Binding an exposed strand of a DUF3060 protein

The edge of a β-sheet poses a particular chemical problem. Its backbone offers hydrogen bonds that water can satisfy equally well, so a binder must align a strand with it while also accommodating the charged and hydrophobic side chains nearby. The target here is a DUF3060 domain-containing protein from Pseudorhodoplanes sp., possibly a single domain of it. All structures and effects are computed predictions, not measurements.

Target sequence: MARSASLLLAALALAACGDNPDRTYSGVPGATHDCDQERKVAINGSGGTFTFSGTCERVSLNGASNTLTIEATKALDVKGDVNTVRIGAVDAISVSGSQNNVTYRTGLPGEQPKSASARGDRNGILQAK

Starting minibinder, 78 residues: SAERERLRRESDEAYEEAARRAGGRAVRSASGRISVVIPKASPEAQALLLKFNQYSSAGATEDELRQILEQLREIPSA

Co-folded model of the target and the binder:
Amino acid sequence: MARSASLLLAALALAACGDNPDRTYSGVPGATHDCDQERKVAINGSGGTFTFSGTCERVSLNGASNTLTIEATKALDVKGDVNTVRIGAVDAISVSGSQNNVTYRTGLPGEQPKSASARGDRNGILQAK
Amino acid sequence: SAERERLRRESDEAYEEAARRAGGRAVRSASGRISVVIPKASPEAQALLLKFNQYSSAGATEDELRQILEQLREIPSA
């Protein structure tokens, strides 16, 4: 019974950490990533080129001047500047920062993602079939 | 300067209009900055909007950026 307060703290901690990545790329110039093995991916850095095969659950990009090519992901989050992302299929897109360009072919599933949001300076999210 | 801010506002207004003509939308922040979301962009609109961002990140003047956006006004059925 002495652990009741600890359970509340653990629940709050779990809620705050609900999006921990399976893989983090930091300080590397690029990689080819298999989403079917590691589904939650973070990229923290600049100037990298990354290719993602399979279907990720989440790709989070934080940095500048990165180029990403993604076969499919349920969610994409971009924070930074001058990043270029091309996606085959995606369900949710969130972009913040400056001059980030995201293009996608379709939703996942369907023709359009359930959400696409861009905030900041001259970012673009465009469907490019 | 006031001139630089005026030219910036004019380019941002053109960017917002271009997004609407392409069938998309602009999202304005509290600071007045603009981003765009454009489902079903025509190939011509896609190319011009990507060129706009490429030129902007390379340091093009606001006049040059508006000229790119004015080409979107000539594309039928945005």

The binder's second strand pairs with the target from R122 to Q127, and its helices supply flanking contacts. Each variant is built on the template, the best design so far, and its edits are discarded unless it becomes the new template. Residues belong to the binder unless identified as the target's.

The first variant, A to L at position 41, L to E at 50 and Y to I at 55, is strongly disfavored by the calculation. It removes a leucine resting against target N101, but with no reliable modelled complex, the cause is unclear.

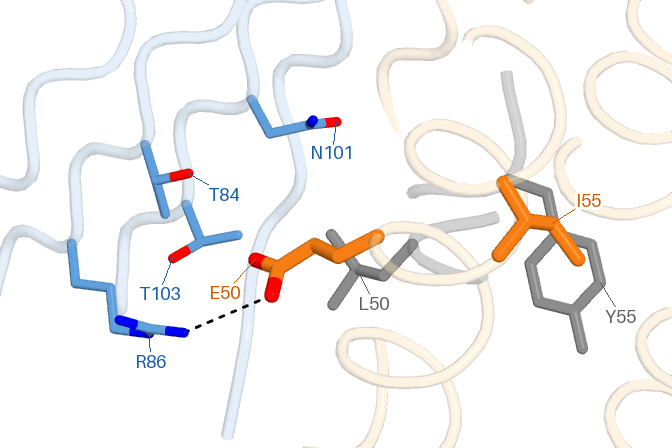
L to E at 50 and Y to I at 55 near target R86 and N101, with old side chains gray, new ones orange and target residues blue. The close-ups each come from a single predicted structure, whose polar contacts are dashed; only those that persist from model to model count as bonds in the text.

Changing S to E at position 11, I to V at 38 and E to D at 62 is predicted to be very damaging. The side chains meeting target L126 (I38) and R122 (E62) both shorten, though the uncertain placement leaves their new contacts unknown.

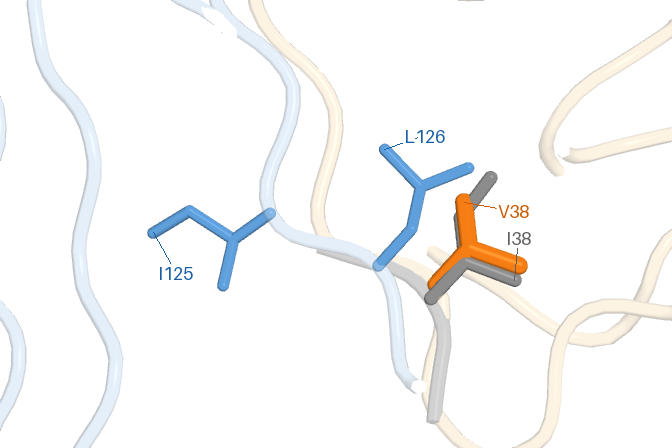
I to V at 38 beside target I125 and L126.

The calculation heavily disfavors D to K at position 12, V to E at 36, P to T at 39 and L to A at 65. No dependable complex emerges. Lysine replaces a salt-bridge partner of target R122 with a like charge, a plausible source of repulsion.

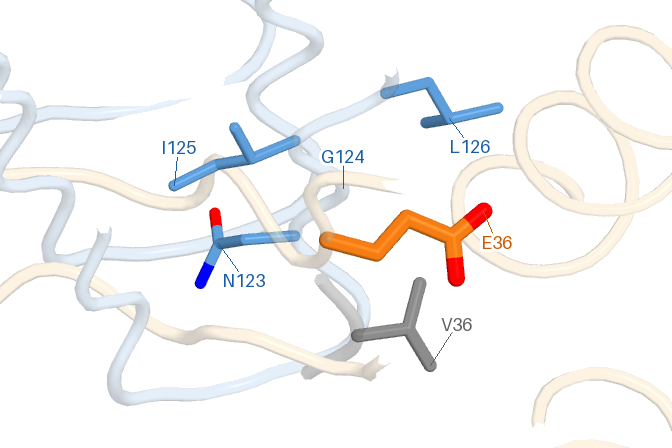
V to E at 36, overlaid on the template's pose, with target N123 to L126.

Together, I to V at position 34, L to F at 49, L to E at 50 and Q to R at 54 are predicted to be highly advantageous. V34 keeps the backbone hydrogen bond to target R122, and F49 presents a larger hydrophobic surface to target L126. E50 only grazes target R86 and N101, and R54 has no stable partner. Elsewhere, Y15 gains a hydrogen bond to the backbone of target R122, and A41 settles against target L126. Better overall seating may explain the gain, but no edit is isolated. All four enter the template.

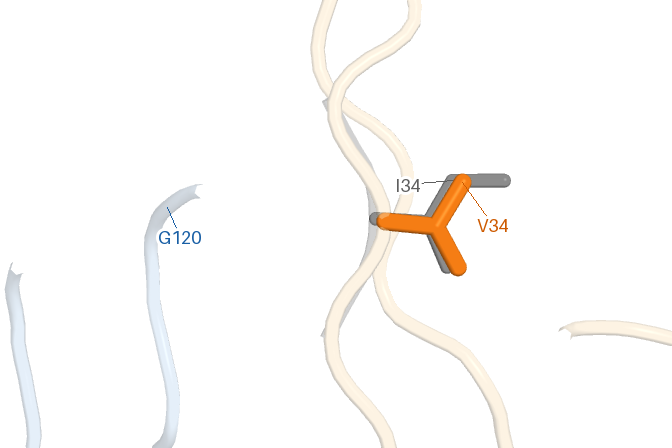
I to V at 34 near target G120.

R to Y at position 8, S to E at 11 and V to F at 37 are sharply disfavored. F37 reaches beyond target I125 to A116, S117 and A118, and E11 forms a salt bridge with target R122. However, the bridges from R8 to target D121 and E62 to target R122 vanish, and S35 loses its packing against target A118. The bulkier ring may gain contact at its neighbor's expense.

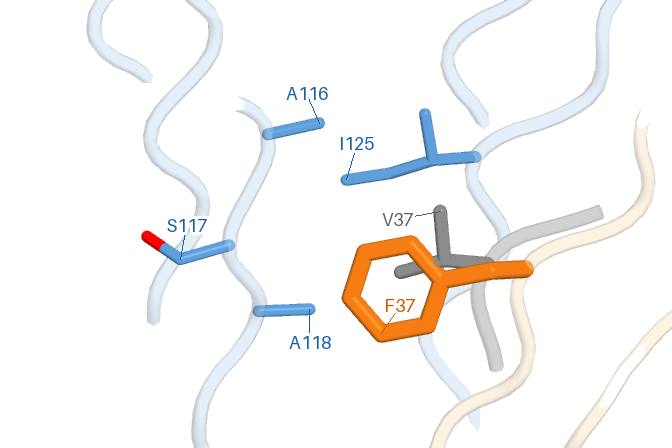
V to F at 37 with target A116, S117, A118 and I125.

For Y to F at position 15, V to A at 27, I to N at 38 and P to E at 39, the prediction is severe damage. The binder has no clear placement. Phenylalanine lacks the hydroxyl that bonds to the target backbone at R122 and N123, and polar asparagine probably suits target L126 poorly.

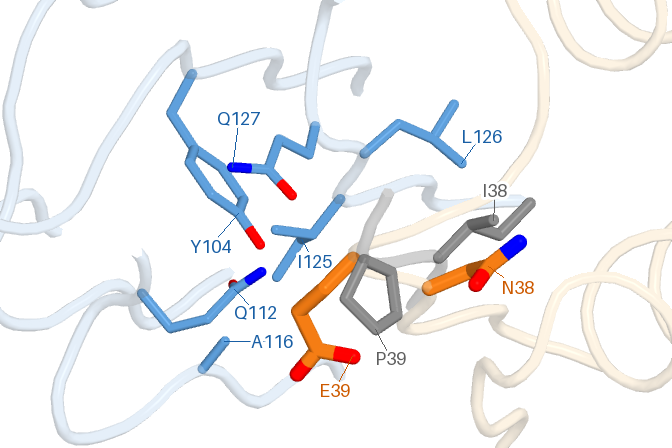
P to E at 39 and I to N at 38 near target Y104, Q112, L126 and Q127.

A variant with D to E at position 12, V to A at 27, S to N at 35 and Q to M at 46 is strongly disfavored, and its binding mode is unresolved. The template's small S35 fits against target A118 and hydrogen-bonds to target G120 and N123. Asparagine, although polar, may be too large there.

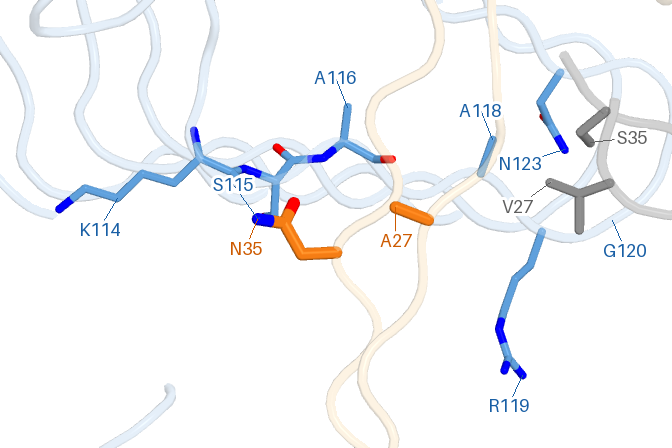
S to N at 35 and V to A at 27, overlaid on the template's pose, near target A118, G120 and N123.

Editing V to Y at position 34, S to E at 35 and V to L at 37 is predicted to be very damaging. All three enlarge side chains on the pairing strand, and glutamate brings charge into the serine's niche. Crowding is plausible, but there is no trustworthy complex to show it.

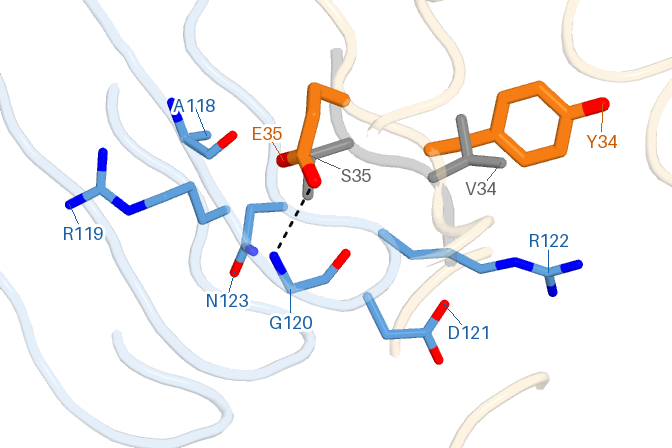
S to E at 35 and V to Y at 34 with target A118 to N123.

V to L at position 34, A to T at 41 and Q to F at 46 fare far worse than the template in the calculation. F46 lies against target T103 and L126, whereas Q46 meets target A128. Yet L34 loses the backbone bond to target R122, and T41 loses its hold on target L126 and Q127. Fraying at both ends of the pairing seems to outweigh the aromatic contact.

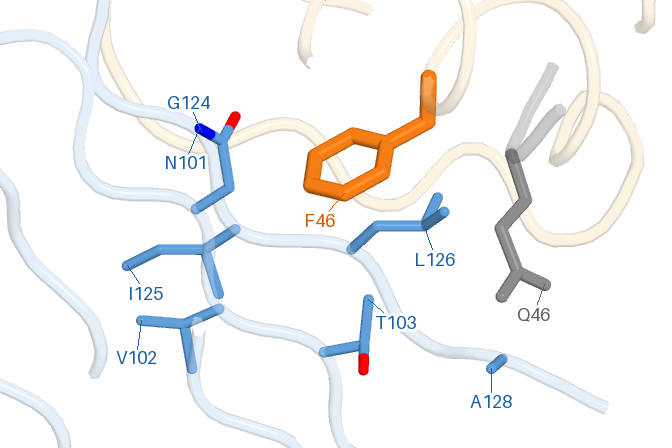
Q to F at 46 near target T103, L126 and A128.

With V to A at position 36, E to G at 62 and L to Q at 65, the predicted damage is again large. A36 retains its backbone bonds to target N123 and I125, but target R122 loses its salt bridge with E62 and contacts with R8 and Y15. Strand pairing alone appears insufficient.

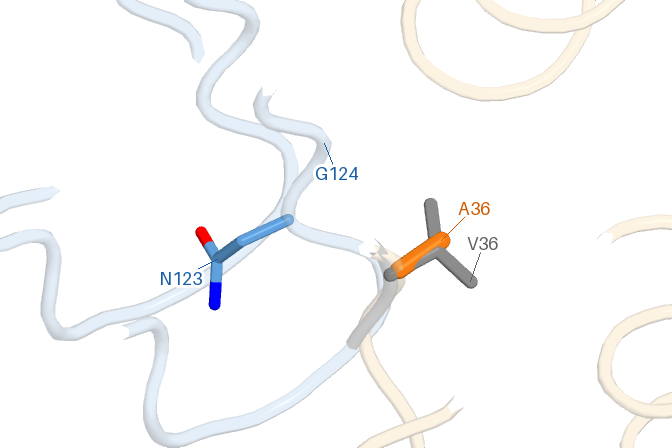
V to A at 36 beside target N123 and G124.

The combination of R to E at position 33, S to L at 35, K to Q at 40 and E to I at 50 is heavily disfavored, with no reliable docking. Judging from the template, E33 would approach the like charge of target D121, and L35 could not make serine's side-chain hydrogen bonds.

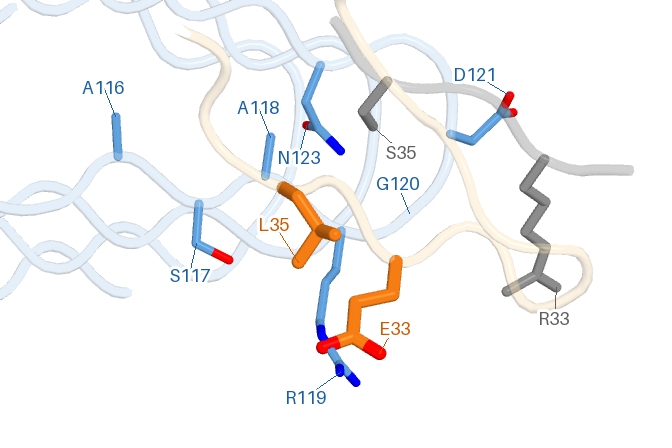
S to L at 35 and R to E at 33, overlaid on the template's pose, near target A118, D121 and N123.

V to I at position 34, K to G at 40, R to Q at 54 and P to V at 76 are predicted to be severely damaging. Two edits restore starting residues, and glycine may loosen the backbone that bonds to target Q127. The model is too uncertain to separate these effects.

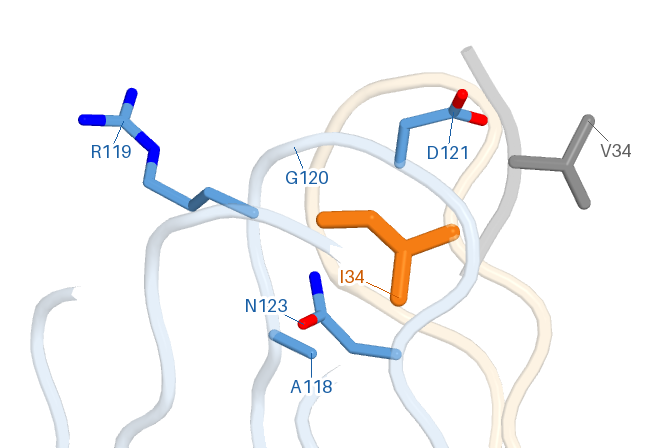
V to I at 34 near target G120, D121 and N123.

Introducing D to S at position 12, V to Q at 36, I to V at 38 and K to R at 40 is strongly disfavored. The complex is poorly defined. Removing an acidic partner of target R122 and making the strand's center polar could each contribute.

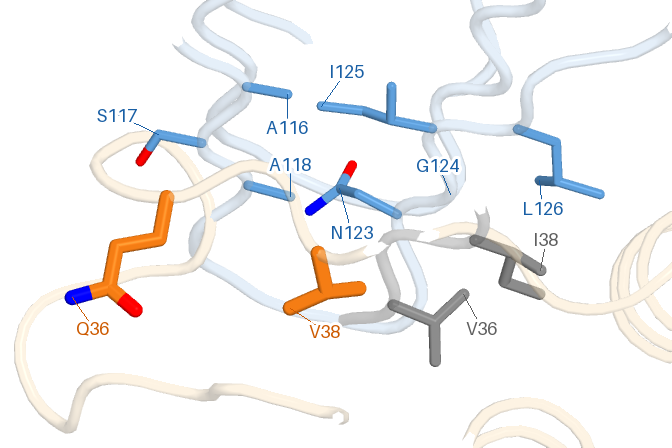
V to Q at 36 and I to V at 38, overlaid on the template's pose, with target N123 to L126.

I to L at position 38, K to R at 40, F to Y at 49 and E to Q at 62 also incur a large predicted penalty. These chemically modest edits alter two partners of target L126 and neutralize one of target R122, but no credible arrangement shows which matters.

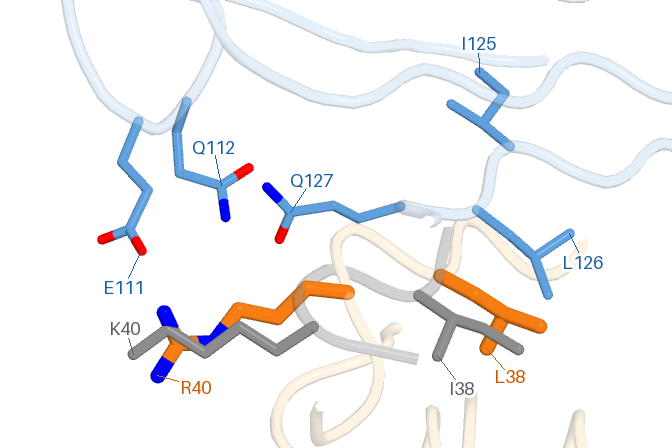
I to L at 38 and K to R at 40 near target Q112, L126 and Q127.

For R to Y at position 8, V to Q at 34 and I to L at 38, the calculation is very unfavorable and cannot place the binder. The charge paired with target D121 is gone, as are two β-branched residues, which may help hold the strand extended.

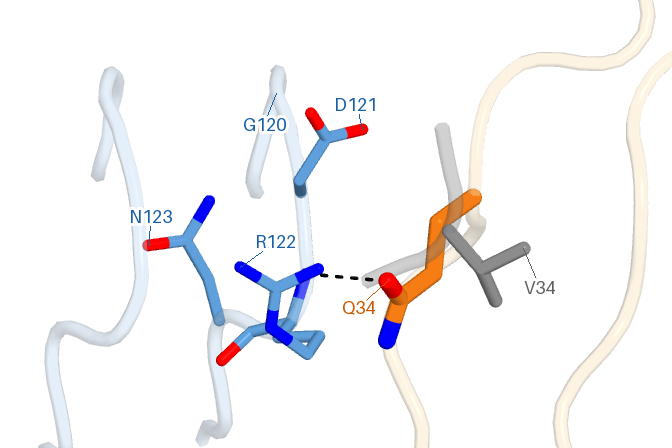
V to Q at 34 with target G120 to N123.

R to I at position 8, V to R at 34, S to E at 35 and K to Y at 40 are predicted to be highly damaging. The new contacts cannot be assigned, but long, charged side chains probably fit poorly where V34 and S35 meet the target loop from G120 to N123.

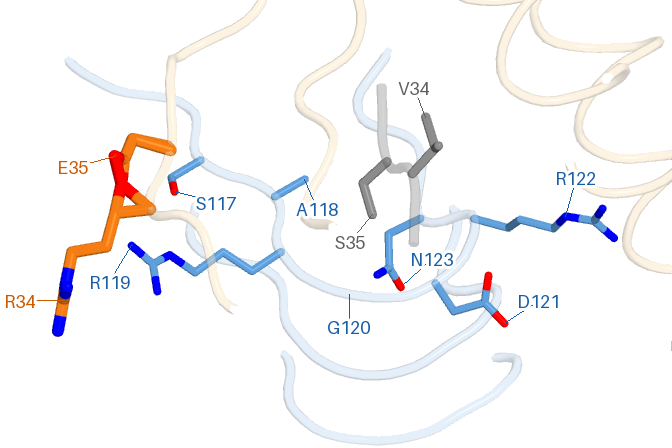
S to E at 35 and V to R at 34, overlaid on the template's pose, with target S117 to N123.

I to V at position 38, A to L at 41 and Y to I at 55 are favored by the calculation and enter the template. V38 preserves the backbone bonds to target I125 and Q127 and the packing against target L126. L41 keeps alanine's contacts and extends the pairing to target K129. Where Y55 has no lasting contact, the backbone of I55 bonds to target Q99 and R122. These gains apparently outweigh the loss of the bridge from R8 to target D121. Each edit also occurs in a disfavored variant, so its value seems to depend on the surrounding sequence.

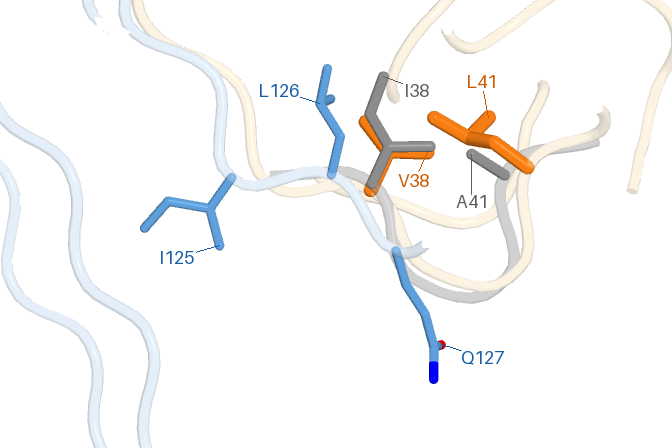
I to V at 38 and A to L at 41 beside target I125, L126 and Q127.

This variant is the best overall and is strongly favored over the start. It carries V34, V38, L41, F49, E50, R54 and I55.

Final sequence: SAERERLRRESDEAYEEAARRAGGRAVRSASGRVSVVVPKLSPEAQALFEKFNRISSAGATEDELRQILEQLREIPSA

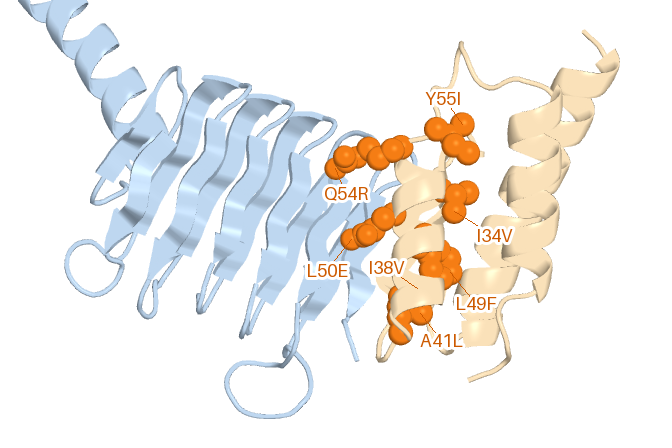
The final complex, with the target pale blue, the binder pale orange and side chains that differ from the start as orange spheres.

For this target, the predictions favor a pairing strand with compact, β-branched side chains, here valines at 34, 36, 37 and 38, and a small hydroxyl at 35 for target G120 and N123. They favor hydrophobic residues at 38, 41 and 49 around target L126, and retain aromatic Y15 and F52 against target R122. Polar contacts complete the final model, with E50 pairing with target R86 and R54 hydrogen-bonding to target N83, T84 and Q99. Although grouped edits leave individual effects uncertain, the predictions argue against enlarging S35, placing bulky or polar residues at the strand's valines, and removing the acids at 12 and 62 near target R122.